# Fitting a helical minibinder to a tautomerase-like protein

This site mixes chemistries. Greasy and aromatic side chains need covering, while nearby arginines, carboxylates and exposed loop backbone need polar partners, and a binder must serve both from the fixed spacing of a helix. The target was a 4-oxalocrotonate tautomerase-like domain-containing protein from Actinomycetes, and the binder had 81 residues. All structures and binding effects here were computed rather than measured, and they may be mistaken.

Target sequence: MPHLTVHALESDLVGREAALIEKLTDAVVAVYGEWARSIAVVQLIGLPRGRWGIGGLSAEAPSPSVTFGIKEGAFSRPDADEIIARLVAGVTDAIAAVLGERVRSGVTIEFVGTRPGRSGVGGVVVTS

Starting binder: SDDENLTEEEKERYQALIRLIFYQAEDKMLNWFKYRRKYEKMLKNGEITEEEFKELIKELDKKFKKLYDKYMKKVDEKLKQ

Predicted starting complex, target first:
Amino acid sequence: MPHLTVHALESDLVGREAALIEKLTDAVVAVYGEWARSIAVVQLIGLPRGRWGIGGLSAEAPSPSVTFGIKEGAFSRPDADEIIARLVAGVTDAIAAVLGERVRSGVTIEFVGTRPGRSGVGGVVVTS
Amino acid sequence: SDDENLTEEEKERYQALIRLIFYQAEDKMLNWFKYRRKYEKMLKNGEITEEEFKELIKELDKKFKKLYDKYMKKVDEKLKQ
């Protein structure tokens, strides 16, 4: 299940949340297909200034970071490398389109795989 | 008065069932990308024309819409339980 958690400065997010959610969802759908539109989750977490450290110092203008929750089996697919490459490009493009080209080069994305039997929905374990 | 529309609780239960069903079906649904990528390579290599590519994508999308609808029927069945 595509589950995106985006950390960004609150000041970068204000007034842009709906557009960012829409563009990030579009980026997922471009790879997963339209079936994924109703299940893709995008969460935006704004940090105040002073709470984003890089190299032991408070960053003045950090670019967003993304944690992309995905089924671990996706990494073993024959097309895994292309899926990952297109998701990285599409998510980065979406962020840059909404928050500005200034942030593009610093956008980071980490994929976190979930194994069968290690997630739940509504109190039900997902077995596959 | 009784609300003829879904309550917020019913809407959340419906969304949870959709997520459960499609999370389990995700690998099969991702095969859309596999076939789309195959046709893109065939077009690039000159094995098919642009017109043939468009028709293949149209048929692919139709096939996966049917698969989506099949899973949505399962969602509807579970909602009634």

Each candidate was built on the running best, initially the starting binder, and compared with it.

## The middle of the first helix

The first candidate was R19Y/N31W. Binder R19 had rested against target M1 and I39, and N31 had hydrogen-bonded to target R77. Carrying these changes, the binder was predicted to be impaired relative to the running best. No reliable binding arrangement emerged, so the cost could not be traced to either aromatic.

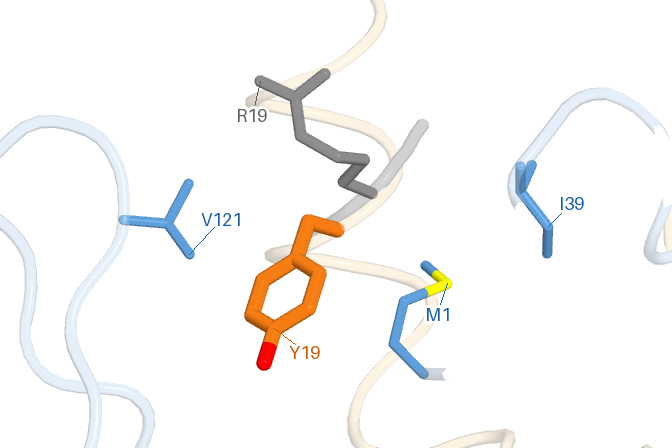
R19Y near target M1, I39 and V121, with the old side chain gray, the new one orange and target residues blue. Each close-up shows one of several predicted models, with close polar atoms joined by dashes; some don't hold up in repeat predictions, and the text doesn't count them.

In Q24N/R36L, the original Q24 had only grazed target K71 and S128, and R36 had no lasting partner. With the pair in place, modelled binding was much stronger, and this became the running best. N24 hydrogen-bonded to target T127 and S128, backbone included, while L36 brushed target A30 and R86. The shorter amide plausibly suited the target's tail, although losing an arginine near target R86 may also have helped.

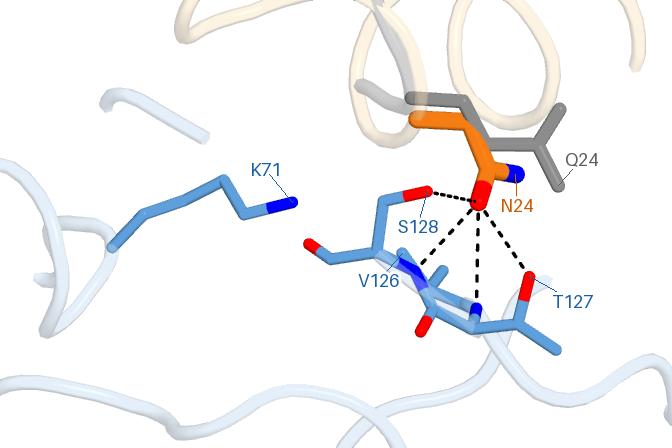
Q24N beside target K71, V126, T127 and S128.

## Around the target's charged helix

R37Y/K70F replaced an arginine that lay against target E82, close to the like-charged target R86, and a lysine without steady target contact. The predicted call was worse. Y37 still met target E82 and F70 found no partner, while binder Q15 and N24 lost hydrogen bonds to target S38 and T127. The local contacts offered no clear explanation.

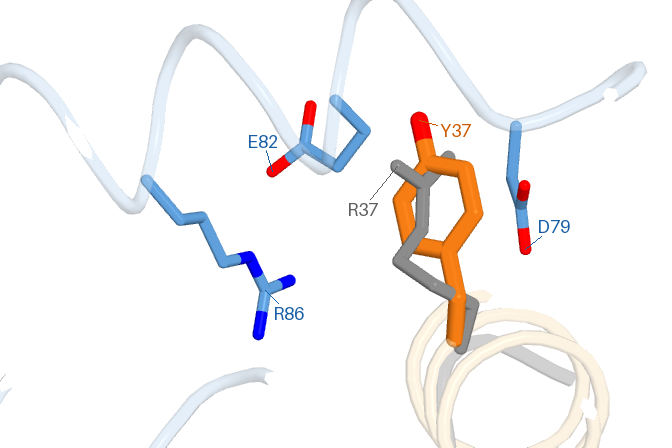
R37Y with target D79, E82 and R86.

F33M/R37N changed that arginine along with F33, whose ring had nestled among target V31, D79, E82, I83 and R86. Compared with the running best, it produced much looser computed binding. M33 reached only target V31 and R86, and N37 hydrogen-bonded to the latter. A flexible methionine probably filled this hollow less well than a broad ring.

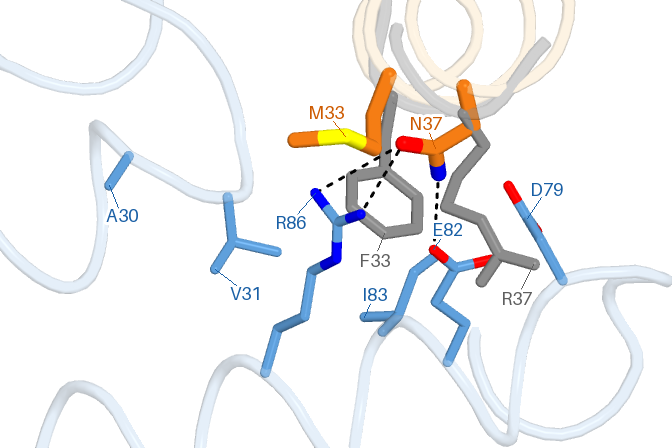
F33M/R37N among target V31, D79, E82, I83 and R86.

K34Y/R37Y paired the tyrosine at 37 with a change at K34, which had skimmed target R77 and D79. This variant was a stronger predicted binder and became the running best. Y34 lay against target P78 and D79, with a backbone hydrogen bond to D79, and Y37 stayed on target E82. Rings stack well on proline, and since R37Y had also appeared in a weaker candidate, Y34 seemed the likelier contributor, though it was never tested alone.

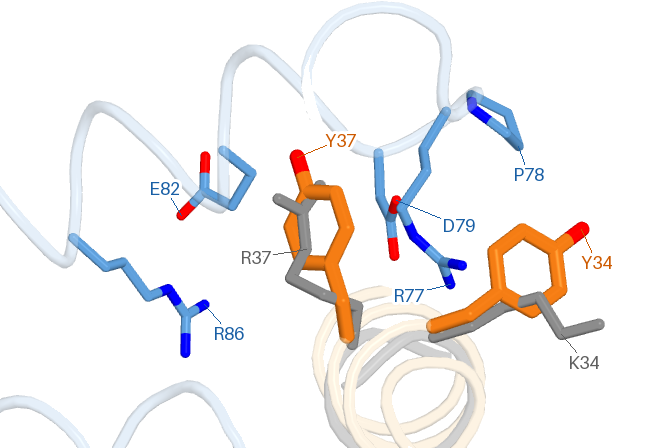
K34Y/R37Y near target R77, P78, D79, E82 and R86.

## The target's tail and flanking loops

N24E/Y34K altered the asparagine bonded to target T127 and S128 and the tyrosine covering target P78 and D79. With these changes, the binder was expected to be impaired. E24 hardly reached target S128, and K34 again only skimmed its loop. Glutamate cannot donate hydrogen bonds as an amide does, but either lost contact could have accounted for the decline.

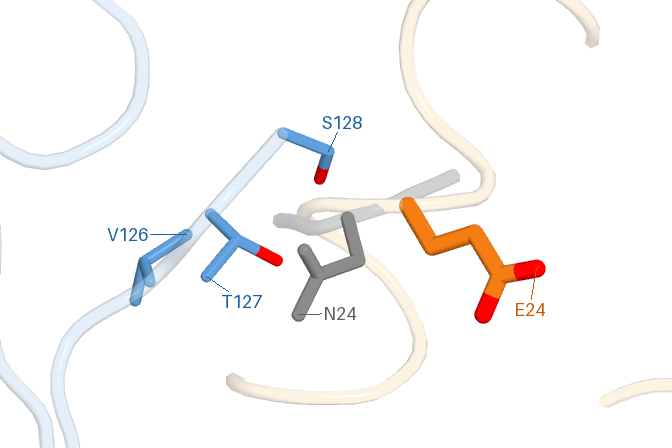
N24E beside target V126, T127 and S128.

L20F/N24H changed the same asparagine and L20, which had sat against target V121 and V124. Modelled binding was much weaker than for the running best. F20 kept both valines, whereas H24 touched target V126 but lost the hydrogen bonds to the tail. Binder R19 and Y23 also left target I39, suggesting that the larger rings disturbed the helix's seating.

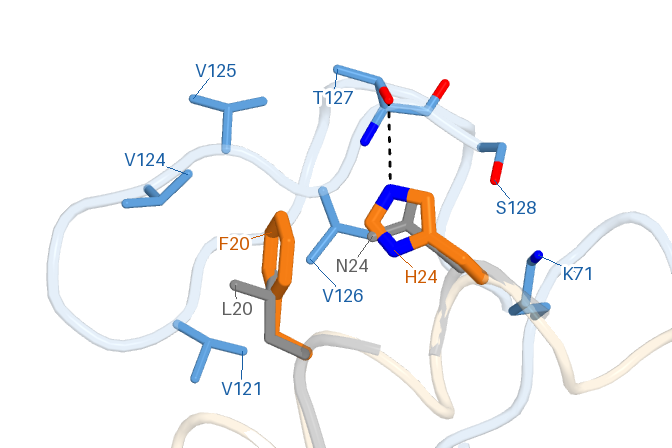
L20F/N24H with target V121, V124, V126, T127 and S128.

In Q15R/I18L, Q15 had hydrogen-bonded to the backbone of target S38, and I18 had lightly touched target S38 and I39. The computed call was far worse. The complex could not be modelled with confidence, so a lost bond at position 15 remained only a possible cause.

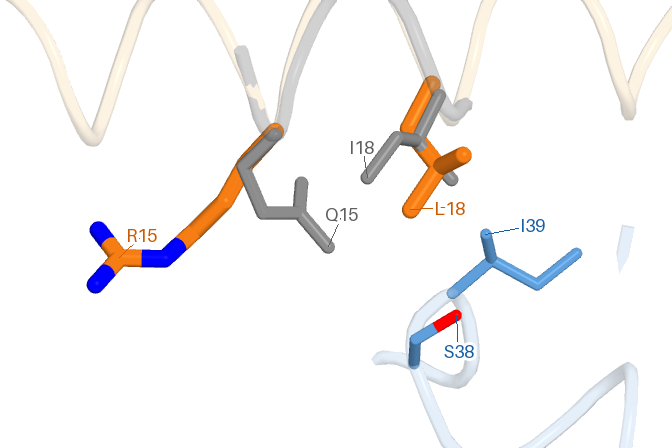
Q15R/I18L near target S38 and I39.

## The center of the site

N31A/F33I replaced the asparagine bonded to target R77 and the ring lodged by target V31 and I83. It produced much looser predicted binding, with no dependable placement on the target. Removing a polar partner and shrinking a well-surrounded side chain could each have contributed.

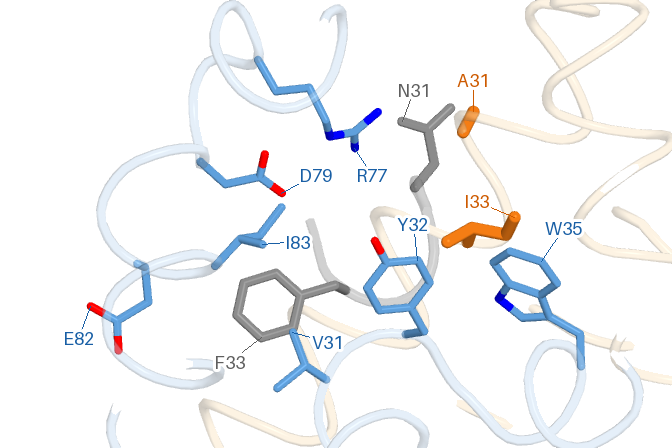
N31A/F33I overlaid on the earlier design's pose, near target V31, R77, E82 and I83.

In I18V/Y23N, the lightly engaged I18 changed alongside Y23, which had spanned target M1, I39, V121 and V126 and made a backbone hydrogen bond with target K71. Set against the running best, the variant was a much weaker binder in the model. V18 remained peripheral, and N23 kept the backbone bond but lost target I39 and V121. Asparagine was probably too small and polar for this greasy patch.

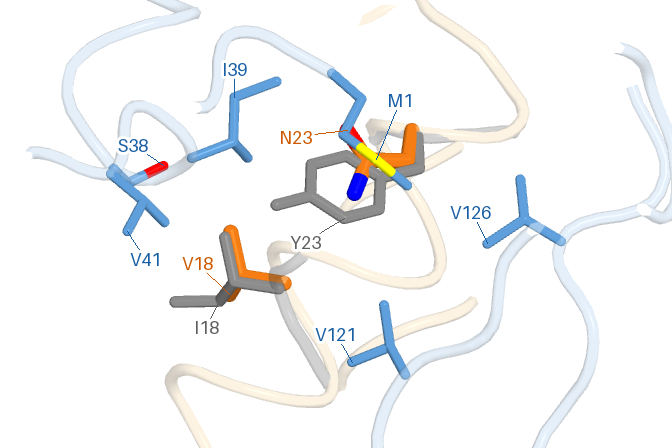
I18V/Y23N with target M1, S38, I39, V121 and V126.

I18Y/Y23W enlarged those same two residues, the one at the rim and the one across the patch. Carrying them, the binder was predicted to be impaired. Y18 hydrogen-bonded to the backbone of target W35 and touched target I39, while W23 added target K71 and S119 but lost I39. Binder M29 lost its backbone bond to target W35, and F33 left target D79, so extra bulk may have displaced existing contacts.

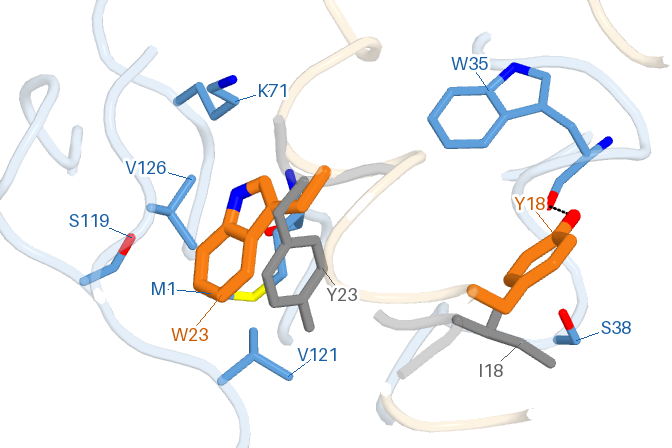
I18Y/Y23W among target M1, W35, S38, K71, V121 and V126.

M29K/E40A changed M29, which had leaned on target W35 and shared a backbone hydrogen bond with it, and E40, which had formed a salt bridge with target R86. Expected binding was much weaker, and no trustworthy complex formed. Both a charge against the indole and the missing salt bridge were plausible causes.

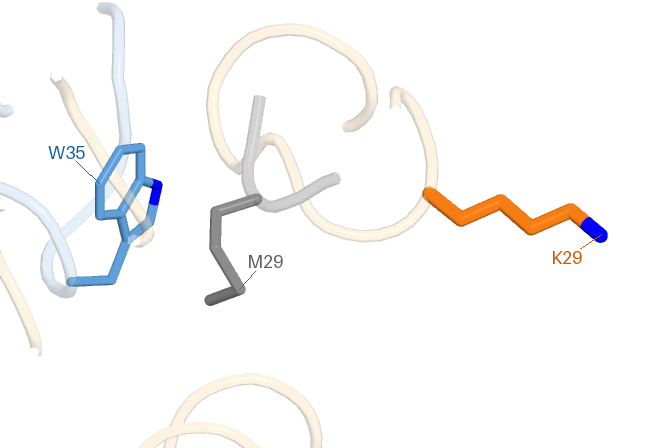
M29K overlaid on the earlier design's pose beside target W35.

## The target's arginines and aromatics

N31D/Y37R put charges where N31 had hydrogen-bonded to target R77 and Y37 had covered target E82. The predicted call was worse, even though D31 formed a salt bridge with target R77 and R37 formed one with target E82. R37 also sat near target R86 again. That repulsion, or the cost of stripping water from charges, may have outweighed the pairing.

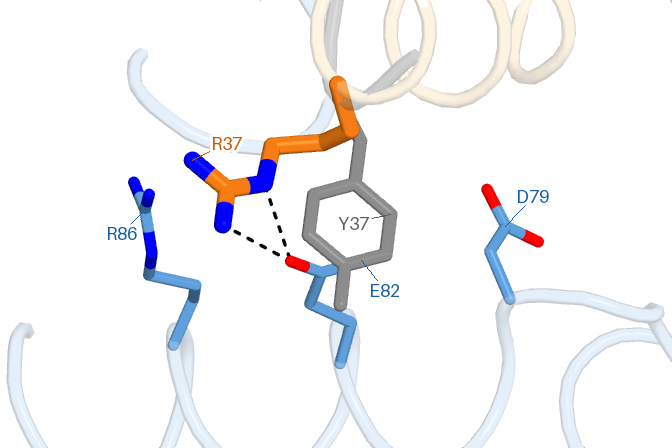
Y37R with target D79, E82 and R86.

M29V/N31Q shortened the residue on target W35 and lengthened the one bonded to target R77. It produced much looser computed binding. V29 only grazed target Y32, and Q31 touched target R77 without the hydrogen bond. The binder shifted, pulling L20 off target V121 and V124, which suggested that side-chain reach here helped position the whole helix.

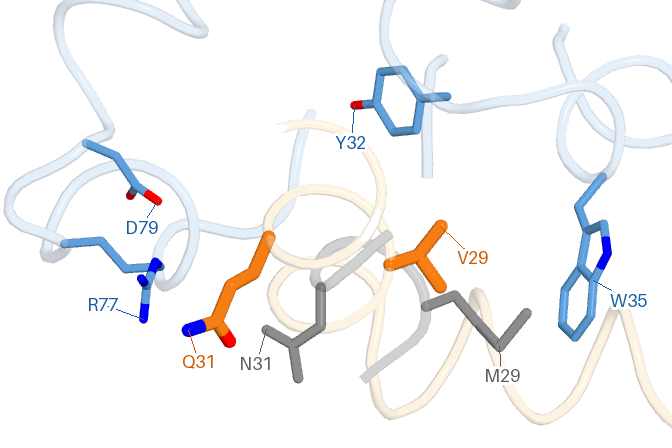
M29V/N31Q near target Y32, W35, R77 and D79.

In L30Y/Y68A, L30 had fitted among target Y32, W35 and R77, with a backbone bond to R77, and Y68 on the second helix had rested on target W35. The variant was a weaker predicted binder. Y30 hydrogen-bonded to target Y32 and reached target A74, but binder D27 lost its salt bridge and backbone bond to target R77, and A68 scarcely met target W35. Crowding at 30 and lost cover at 68 were both possible reasons.

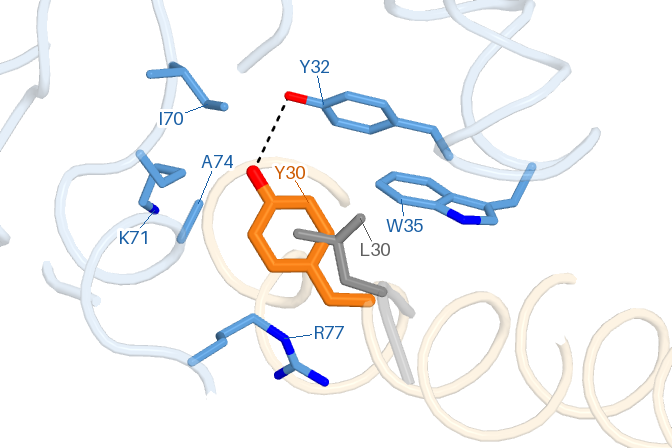
L30Y among target Y32, W35, K71, A74 and R77.

M29E/Y34F changed the methionine on target W35 and removed the hydroxyl from the ring over target P78 and D79. With these changes, the binder was expected to be severely impaired, and its position was uncertain. A carboxylate against an indole seemed the likelier problem, but the two effects were not separated.

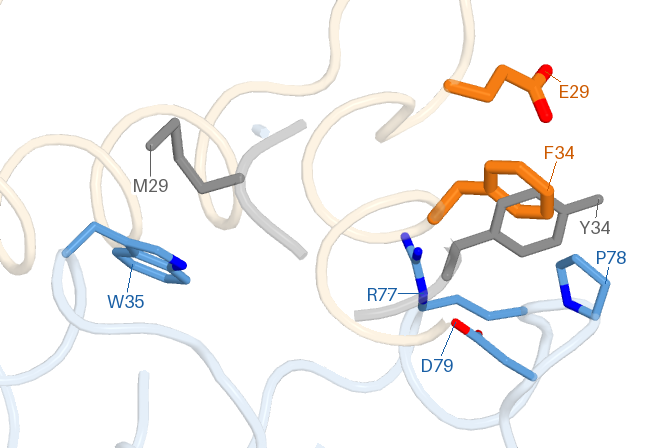
M29E/Y34F overlaid on the earlier design's pose, with target W35, R77, P78 and D79.

## Along the helix face

In F22L/I57M, F22 had contacted target W35 and I39, while I57 on the second helix had no steady target partner. Modelled binding was stronger, and this became the running best. L22 kept only target I39 and M57 stayed off the interface, but binder L30 regained target I83, and Y68 regained a hydrogen bond to target S38. The smaller leucine may have let the helices settle, though an indirect effect of M57 was possible.

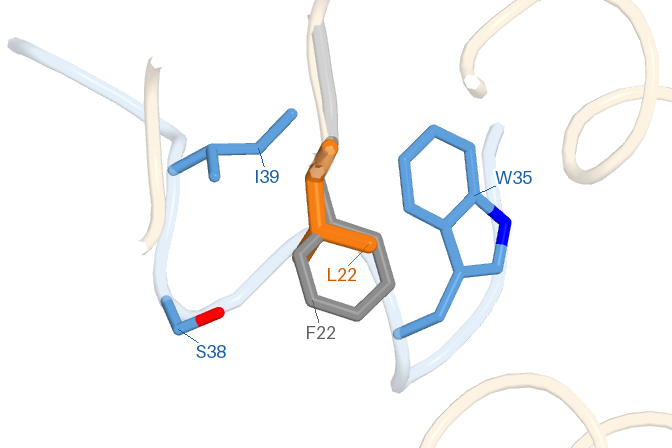
F22L beside target W35, S38 and I39.

Y23Q/D27E replaced the tyrosine spanning target M1, I39, V121 and V126, and the aspartate that held target R77 through a salt bridge and a backbone bond. The computed call was far worse, with no credible bound arrangement. The ring's loss and the acid's altered reach could both have mattered.

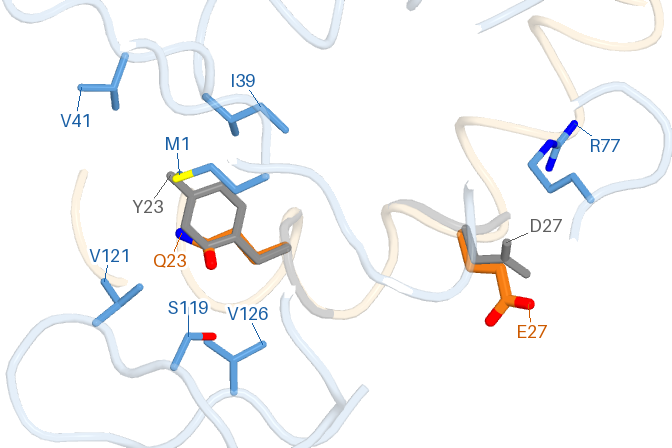
Y23Q/D27E near target M1, I39, R77, V121 and V126.

## What the target wants from a binder

The best design carried F22L/Q24N/K34Y/R36L/R37Y/I57M. It was predicted to bind far better than the start, with a confidently modelled interface.

Final binder: SDDENLTEEEKERYQALIRLILYNAEDKMLNWFYYLYKYEKMLKNGEITEEEFKELMKELDKKFKKLYDKYMKKVDEKLKQ

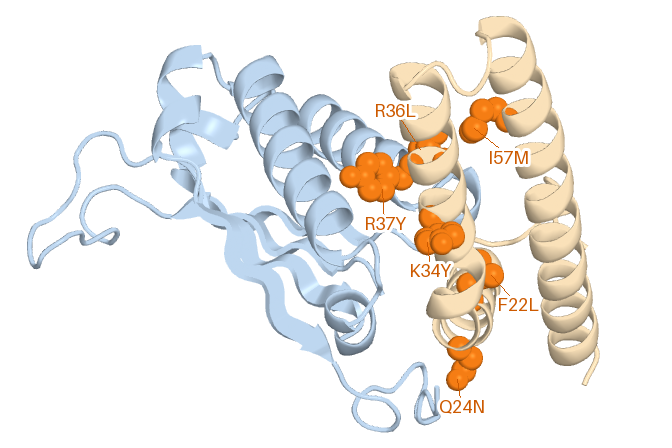
The final complex, with the target pale blue, the binder pale orange and side chains that differ from the start as orange spheres.

Because changes came in pairs, preferences at single positions remain inferences. The predictions favored a first helix with well-fitted nonpolar and aromatic side chains: L20 on target V121 and V124, L22 on target I39, Y23 across target M1 and V126, M29 on target W35, L30 by target Y32, and F33 among target V31, I83 and R86. Y34 and Y37 covered target P78 and E82, and Y68 from the second helix helped enclose target W35.

Among polar contacts, they favored short side chains in N24 at the target's tail and in D27 and N31 at target R77. The design also kept Q15 bonded to target S38, E26 bonded to the backbone of target M1, and E40 paired with target R86.

The predictions argued against charged or short branched residues at binder position 29, losing the ring at 23 or 33, and replacing the asparagine at 24 or 31. They also counselled caution with arginine near target R86, and with added bulk or salt bridges that came at the expense of existing contacts.